Reading the predicted effects of mutations in a 77-residue minibinder against riboflavin synthase

The target is riboflavin synthase: MFTGIVQGVATIDNLVVEPGLSSFTIRFPDDQIQDVSIGASVAINGTCLTVTRQEGNRLFFDAMQETLRATTLGDLKTGDRVNFERAARIGDEIGGHLLSGHIHTTADIVSIDRPENNCTLEFEVPESWARYLFPKGYIAINGCSLTIGEVRENRFNVYLIPETLRATTFGDVSVGDRVNIEVDSQTQTIVDTLARMGYDRPAS
The starting design, which serves as the first reference: HNNGAKDKMKYLKKMKKLVKKMGDEELEKMLEEIAEMFEELMEMGPKVSDEQVEKLIQKMQNFNKKMMKKAKKKAKQ

Here is the predicted structure of the unmutated complex.
Amino acid sequence: MFTGIVQGVATIDNLVVEPGLSSFTIRFPDDQIQDVSIGASVAINGTCLTVTRQEGNRLFFDAMQETLRATTLGDLKTGDRVNFERAARIGDEIGGHLLSGHIHTTADIVSIDRPENNCTLEFEVPESWARYLFPKGYIAINGCSLTIGEVRENRFNVYLIPETLRATTFGDVSVGDRVNIEVDSQTQTIVDTLARMGYDRPAS
Amino acid sequence: HNNGAKDKMKYLKKMKKLVKKMGDEELEKMLEEIAEMFEELMEMGPKVSDEQVEKLIQKMQNFNKKMMKKAKKKAKQ
């Protein structure tokens, strides 16, 4: 289980690509992965991966074909920076914006506006996912829990504060970059339930 | 799945049990209002508006925020 509170940014140190499998060596800030163990779950840009090996401040992960196809992990290269969050411990399960670490879709950054000390990102999702986007609703983008600003068809924006820009990779993104999306599970349940009752508001 | 309504009601039942264990009347009332609104929207069917769905989502989010804040305060004590 994850909360969408990004704990920091890590770097892809090495990548080995095999048929149906990519093995990632990811370098973490020195003080962020003490007490991590083999088999622990870590969200990488919002994708739940399992630690297979540790060497100092480097953790190793495997991503299978389905994960590589369904997420931006298949696009990663050595030197790329990623958001991370270690899985919540038992006893931390109450509250917050709950995230599974299973990515629903990807979106493209279609505009960036950086008025002084602020950043507004606009994204375009596949039309089939637009029905789960509501103003002031939650969304996880590359594992970061954010509040949706405005929604227009299959596009939405978020307003980022300086702390989010410093703590995540969002300070370094460009138009055309792809990001991982996990829609809010409560929103998804509400929309899907009401759709069975006749509420049907696709992007049209 | 034809069980979406039952799945959401099951989730709300679990949350009601948890809130009862916390003994928080404000959270209990918020859940009751959420359940009543959700039932109303299910009865409205095709007449449900996007604005009504937004409102229900915001009520759920406000409940989650208060629940987390109160759970955090209780854990500190």
Nothing here was measured in a lab; the structures and the binding outcomes are all computational predictions.

The first variant carries L18H/L41I/L56V/I57L, and it is far less likely to bind, by the model. In the reference, L41 on helix 2 sits against the target's L194, while L56 and I57 on helix 3 cover I190 and F134/T187. L18, on helix 1, has no steady contact. The variant has no reliably predicted pose, so its new contacts can't be read. One possible reason is that V56 is smaller than leucine and fills less space beside I190. The reference stays.

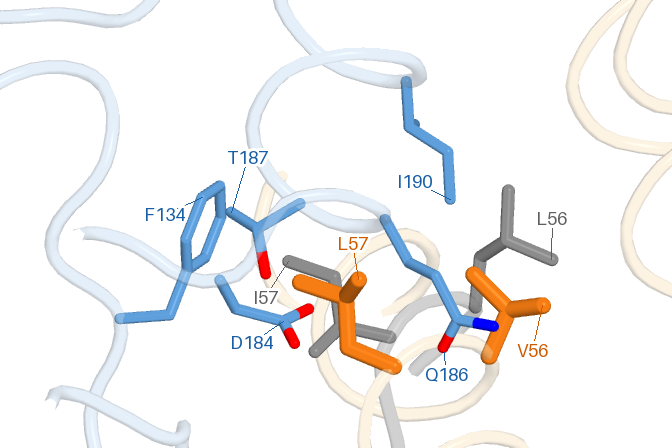
Close-up of I57L and L56V near target residues F134, T187 and I190, with the old side chains in gray, the new ones in orange and the target in blue. Each close-up shows one of several predicted models, with close polar atoms joined by dashes; a bond that most other predictions lack is treated as absent in the text.

The next variant is A5Q/D7K/I34V, and its predicted affinity is about the same as the reference's. A5 on helix 1 only grazes the target's T193; Q5 reaches lightly toward T193, R196 and M197. K7 comes near T189, where D7 touched nothing, and position 34 on helix 2 is idle either way. The binder's D50 loses its salt bridge with R201. Presumably the new contacts are too light to matter much. None of the three mutations is carried forward.

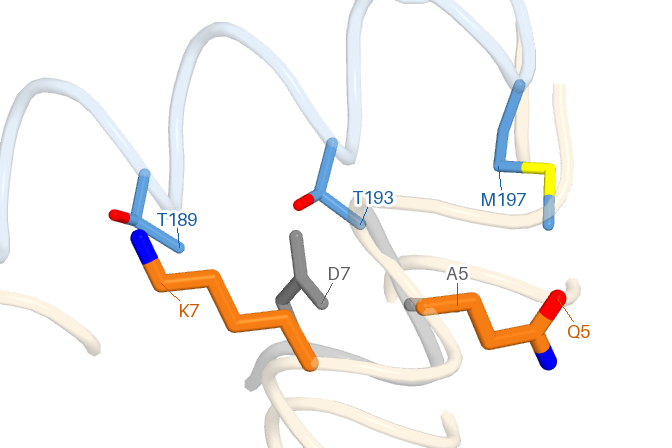
Close-up of A5Q and D7K beside target residues T189, T193 and M197.

With E54W/Q58Y/Q61I, all on helix 3, predicted binding is much weaker. E54 lies against the target's F134 and P135, Q58 against K136, and Q61 hydrogen-bonds through its side chain to the backbone of K136 and Y138. The model can't place the variant with confidence. A plausible factor is Q61I, since isoleucine's side chain cannot hydrogen-bond, but the two aromatic replacements arrive with it. The reference is unchanged.

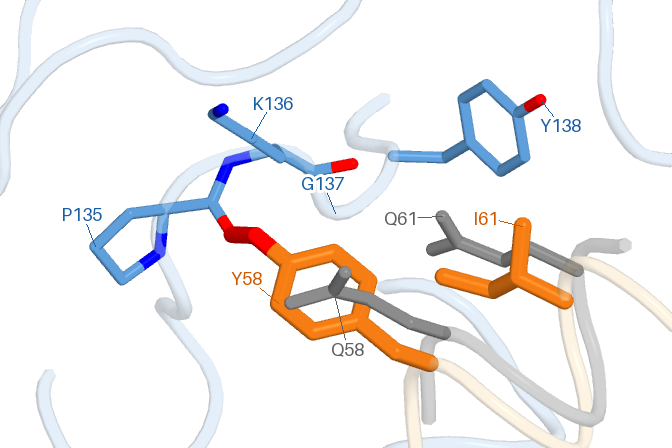
Close-up of Q61I and Q58Y against target residues P135, K136, G137 and Y138.

F38D/V53I/L56V/M60F makes a far poorer predicted binder. F38 on helix 2 nestles among the target's I190, T193 and L194. On helix 3, V53 touches F134 and Y199, L56 meets I190, and M60 lies along Q186. No dependable pose comes back for the variant. F38D may be a large part of this, because it puts a charge beside greasy I190 and L194, though four changes at once leave the blame unassigned. The reference holds.

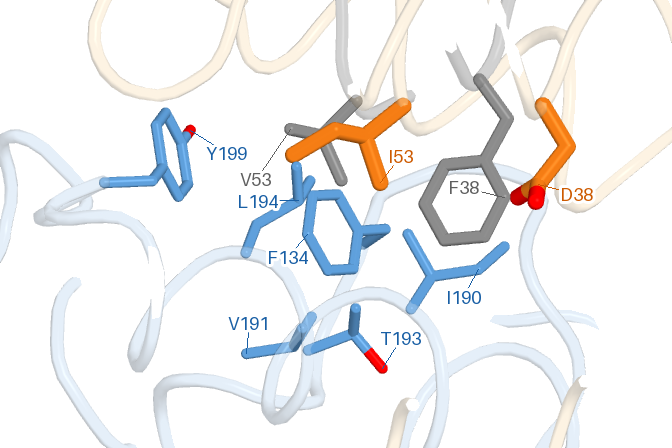
Close-up of V53I and F38D, with target residues F134, I190, T193, L194 and Y199 drawn.

Y11W/V48A/I57V/K74L is also far less likely to bind, by the model. Y11 on helix 1 hydrogen-bonds to the target's Q186, V48 in the loop before helix 3 rests on Y199, and I57 covers F134 and T187. K74, far along helix 3, has no steady contact. The variant's pose is not trustworthy. V48A and I57V both trim hydrophobic side chains, which could thin the packing, but nothing isolates either one. The reference remains.

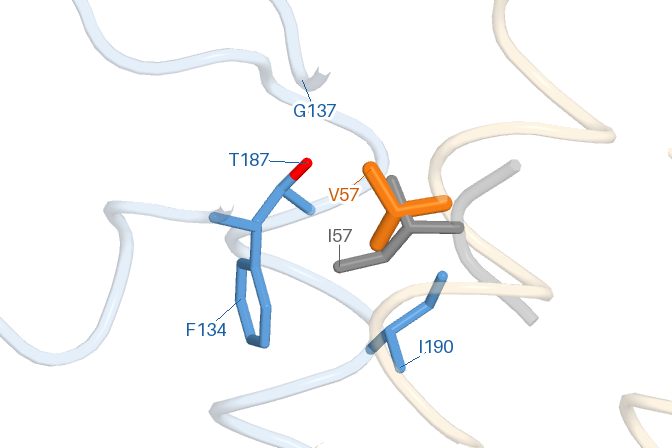
Close-up of I57V near target residues F134, G137, T187 and I190.

L18S/V53A/E54Q/K65E gives a poorer predicted binder, though not a collapse. This pose is readable. A53 still touches F134 and Y199; Q54 keeps F134 and gains a side-chain hydrogen bond to the backbone of P135; E65 now hydrogen-bonds to Y138, which K65 only skimmed. S18 stays idle, and Q58 loses K136. The likeliest cost is V53A, where a smaller side chain offers less hydrophobic surface, but that is an inference. The reference is kept.

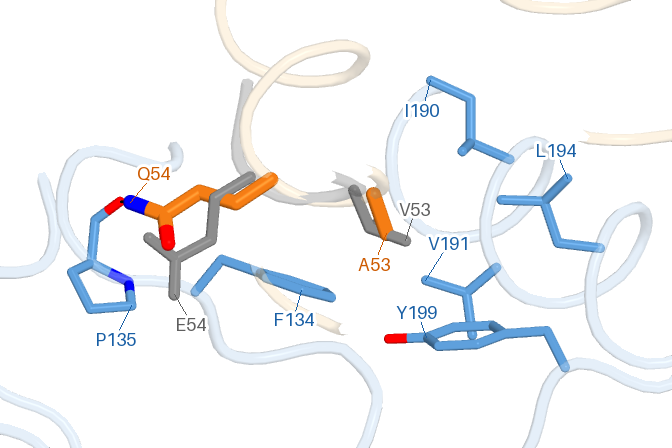
Close-up of V53A and E54Q beside target residues F134, P135 and Y199.

In G4S/K8M/I57V/M60N, predicted binding is weaker than the reference's. On helix 1, S4 hydrogen-bonds to the target's T193, which G4 only brushed, and M8 reaches I190 as well as T189, where K8 had T189 alone. On helix 3, V57 keeps F134 and T187, and N60 trades M60's hydrophobic contact with Q186 for a hydrogen bond. On paper, little is lost, so the contacts don't explain the drop. The reference stays put.

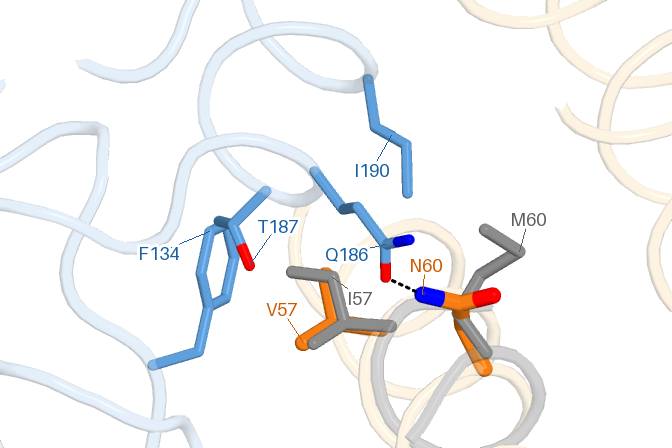
Close-up of I57V and M60N with target residues F134, Q186, T187 and I190.

Next comes L41W/Q61I/M68T, with predicted affinity far below the reference's. L41 sits on the target's L194, Q61 hydrogen-bonds to the backbone of K136 and Y138, and M68, further along helix 3, lies near I94 and G95. The variant has no pose worth reading. Q61I, shared with an earlier failed combination, again removes a side chain able to hydrogen-bond, which is a reasonable suspect. The reference is unaltered.

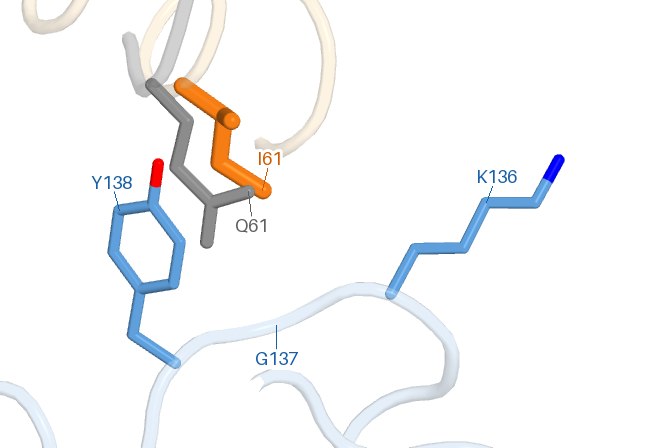
Close-up of Q61I near target residues K136, G137 and Y138, with the variant laid onto the earlier design's pose.

S49P/L56T/K65R is a far poorer predicted binder. S49, in the loop before helix 3, makes slight contact with the target's Y199; L56 rests on I190; K65 skims Y138. The predicted arrangement is too uncertain to show what replaces them. L56T swaps a hydrophobic side chain for a smaller, more polar one beside I190, which probably hurts, though S49P could contribute too. The reference carries on.

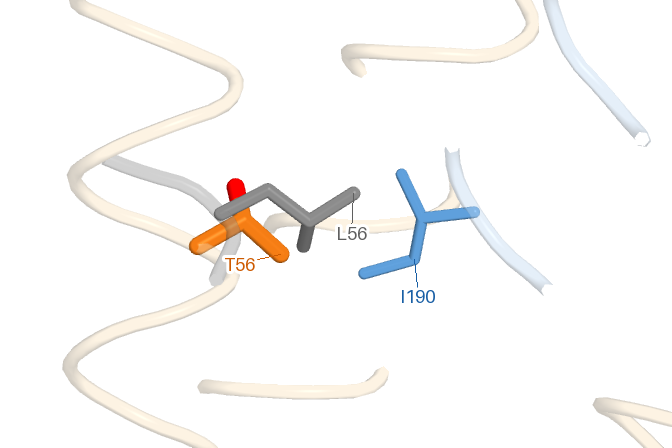
Close-up of L56T beside target residue I190.

For F38V/P46E/Q61L/A71W, predicted binding is much weaker. F38 contacts the target's I190, T193 and L194, the loop residue P46 touches G198, and Q61 holds the backbone of K136 and Y138. A71 has no steady contact. Again there is no firm pose. Leucine at 61 is hydrophobic and cannot replace glutamine's hydrogen bonds, a likely but unisolated cost. The reference does not change.

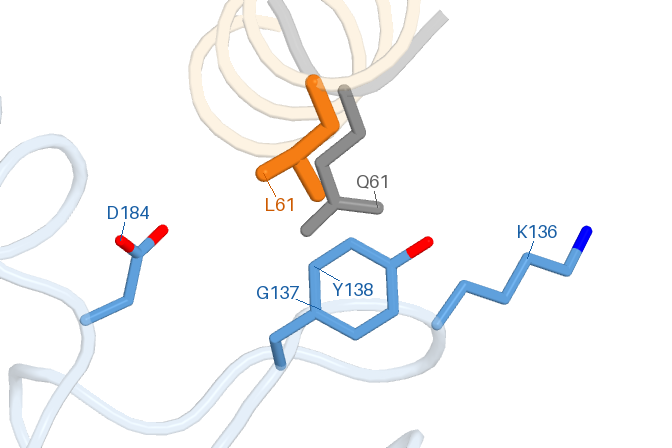
Close-up of Q61L with target residues K136, G137, Y138 and D184 drawn.

F38V/L41A/D50N is far less likely to bind, by the model. F38 and L41 both meet the target's L194, and D50, at the start of helix 3, hydrogen-bonds to Y199 and forms a salt bridge with R201. The variant's contacts can't be trusted. Since V38 and A41 are both smaller than what they replace, lost hydrophobic surface is a fair guess. D50N also removes a negative charge facing R201, but its own effect is unknown. The reference stands.

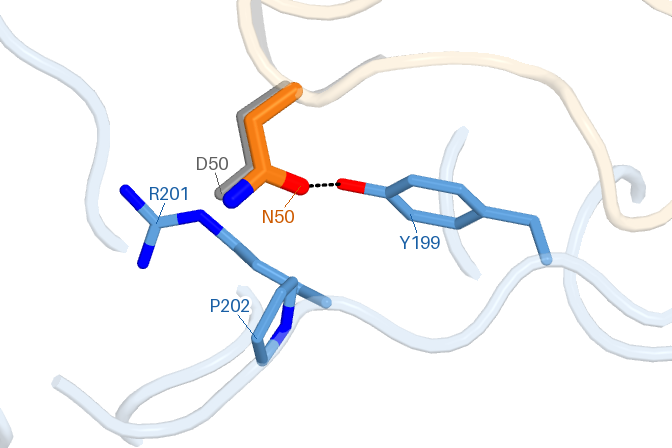
Close-up of D50N near target residues Y199, R201 and P202.

L18V/L41F/E54Q/Q58Y comes out as a poorer predicted binder. F41 still rests on the target's L194, and Q54 keeps F134 and P135 while adding a side-chain hydrogen bond to P135's backbone. Y58 has no steady contact, whereas Q58 lay against K136; M42 also loses T193. V18 is as idle as L18. Tyrosine's bulk may suit the spot by K136 badly, but the combination doesn't prove it. The reference is retained.

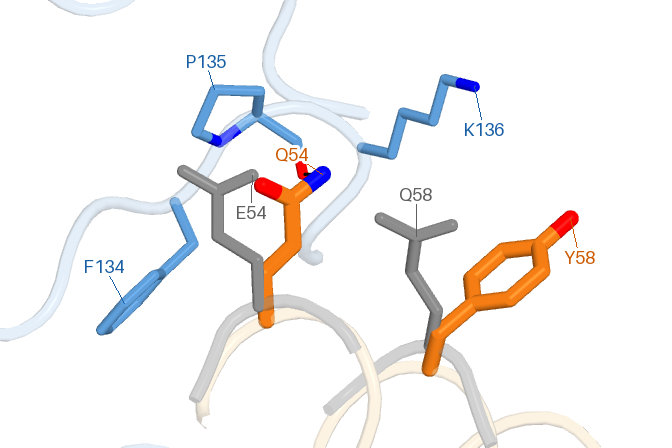
Close-up of E54Q and Q58Y against target residues F134, P135 and K136.

With L41M/G45R/Q61L/N64S, predicted affinity decreases sharply. L41 covers the target's L194, G45 in the loop after helix 2 passes close to M197, G198 and Y199, Q61 bonds to the backbone of K136 and Y138, and N64 hydrogen-bonds to Q186. No confident placement survives. Replacing Q61 with leucine gives up hydrogen-bonding ability, one probable cause among several. The reference is the same as before.

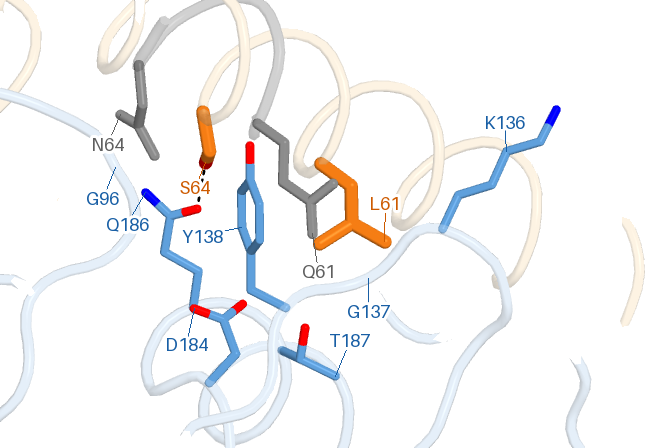
Close-up of Q61L and N64S beside target residues K136, Y138 and Q186.

G45Q/D50E/E54D/A71V is a far poorer predicted binder too. G45 lies near the target's M197, G198 and Y199, D50 pairs with Y199 and R201, and E54 sits on F134 and P135; A71 is idle. The variant's pose is unreliable. D50E and E54D keep their charges, so charge alone can't explain the result. G45Q adds a side chain where glycine had none, and crowding is a possible reason. The reference persists.

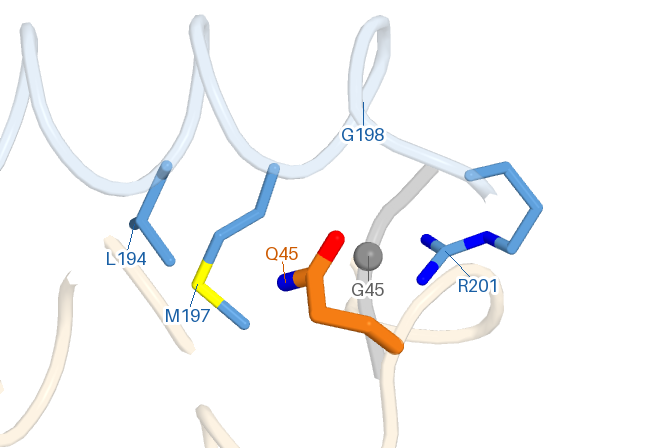
Close-up of G45Q near target residues L194, M197, G198 and R201.

G4S/K8M/E43A/E54Q is a better predicted binder than the reference. S4 gains a backbone hydrogen bond to the target's T193, M8 touches I190 as well as T189, and Q54 keeps F134 and P135 while its side chain hydrogen-bonds to P135's backbone. Position 43 is idle before and after. There are losses: F38 lets go of I190 and L194, and Q58 of K136. Uncharged M8 may suit I190 better than lysine, but the gain belongs to the set. All four mutations are carried forward in the new reference.

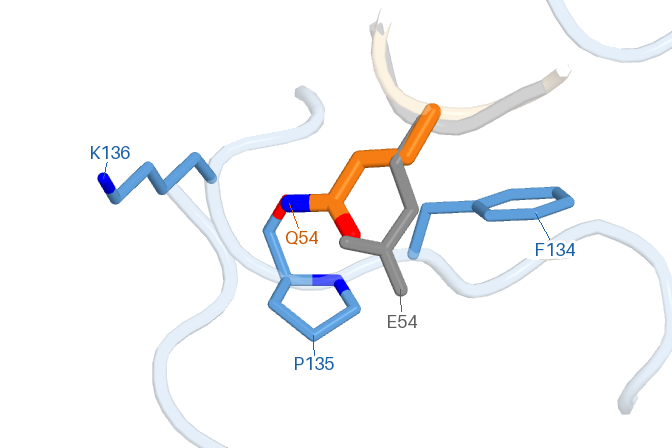
Close-up of E54Q with target residues F134, P135 and K136.

On that new reference, A5Q/D7K/Y11W is more likely to bind, by the model. Q5 takes up a backbone hydrogen bond to the target's T193 and lies against it, K7 comes near T189, and S4 now touches T189 and D192 and hydrogen-bonds to T193's backbone. In exchange, W11 only skims Q186, M8 loses T189 and I190, and Q61 loses Y138's backbone. The fuller contact around T193 may be what helps. These three mutations join the earlier four.

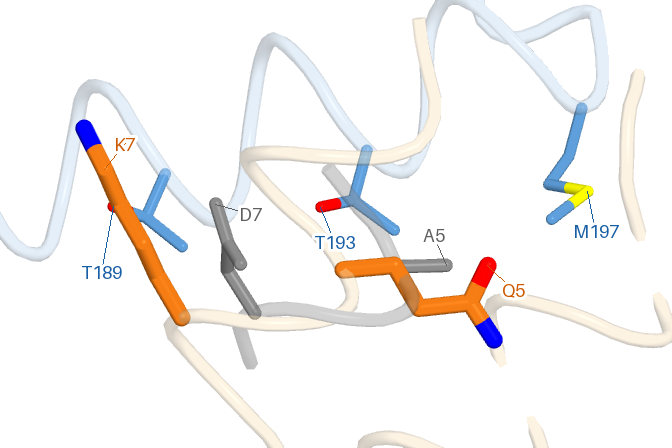
Close-up of A5Q and D7K beside target residues T189, T193 and M197.

The best design overall is this one, with G4S/A5Q/D7K/K8M/Y11W/E43A/E54Q, and its predicted binding is far stronger than the starting design's: HNNSQKKMMKWLKKMKKLVKKMGDEELEKMLEEIAEMFEELMAMGPKVSDEQVQKLIQKMQNFNKKMMKKAKKKAKQ

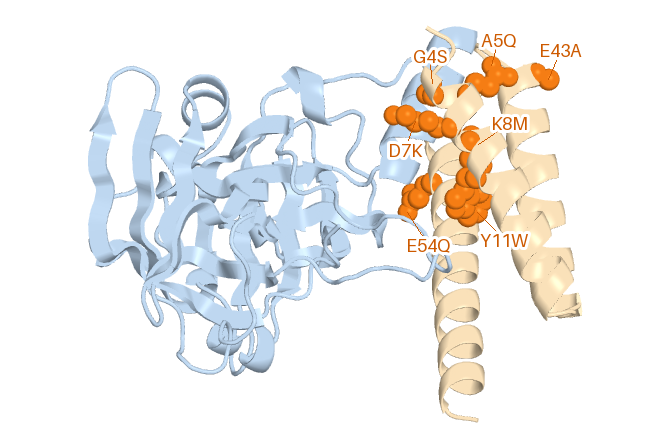
The whole final complex, with the target in pale blue, the binder in pale orange and the side chains that differ from the start as orange spheres.

What does this target want from a binder? The predictions favor a hydrophobic core with polar contacts around it. F38, L41, V53, L56 and I57 supply much of that core, against the target's F134, T187, I190, T193, L194 and Y199. Every combination that changes one of them scores below its reference, so keep them as they are: aromatic at 38, leucine at 41 and 56, valine at 53, isoleucine at 57. Smaller side chains at 56, or a charge at 38, look especially risky, though no mutation there was tested alone.

Position 61 wants a side chain that can hydrogen-bond to the strand around K136. Isoleucine and leucine there appear only in variants that fare far worse, always with other changes. Keep D50 facing Y199 and R201, and N64 facing Q186, with the same caution. Keep glycine at 45, where both larger replacements sit in failed sets.

At 54, glutamine is a sensible choice beside F134 and P135, but it is no guarantee: it appears in two poorer variants as well as the better one. Near T193, serine at 4 and glutamine at 5 add polar contacts in the best design. Neither is a sure gain, since G4S also occurs in a poorer set and A5Q/D7K with I34V changes little on the starting design. The helix 1 mutations are best treated as a group that works together.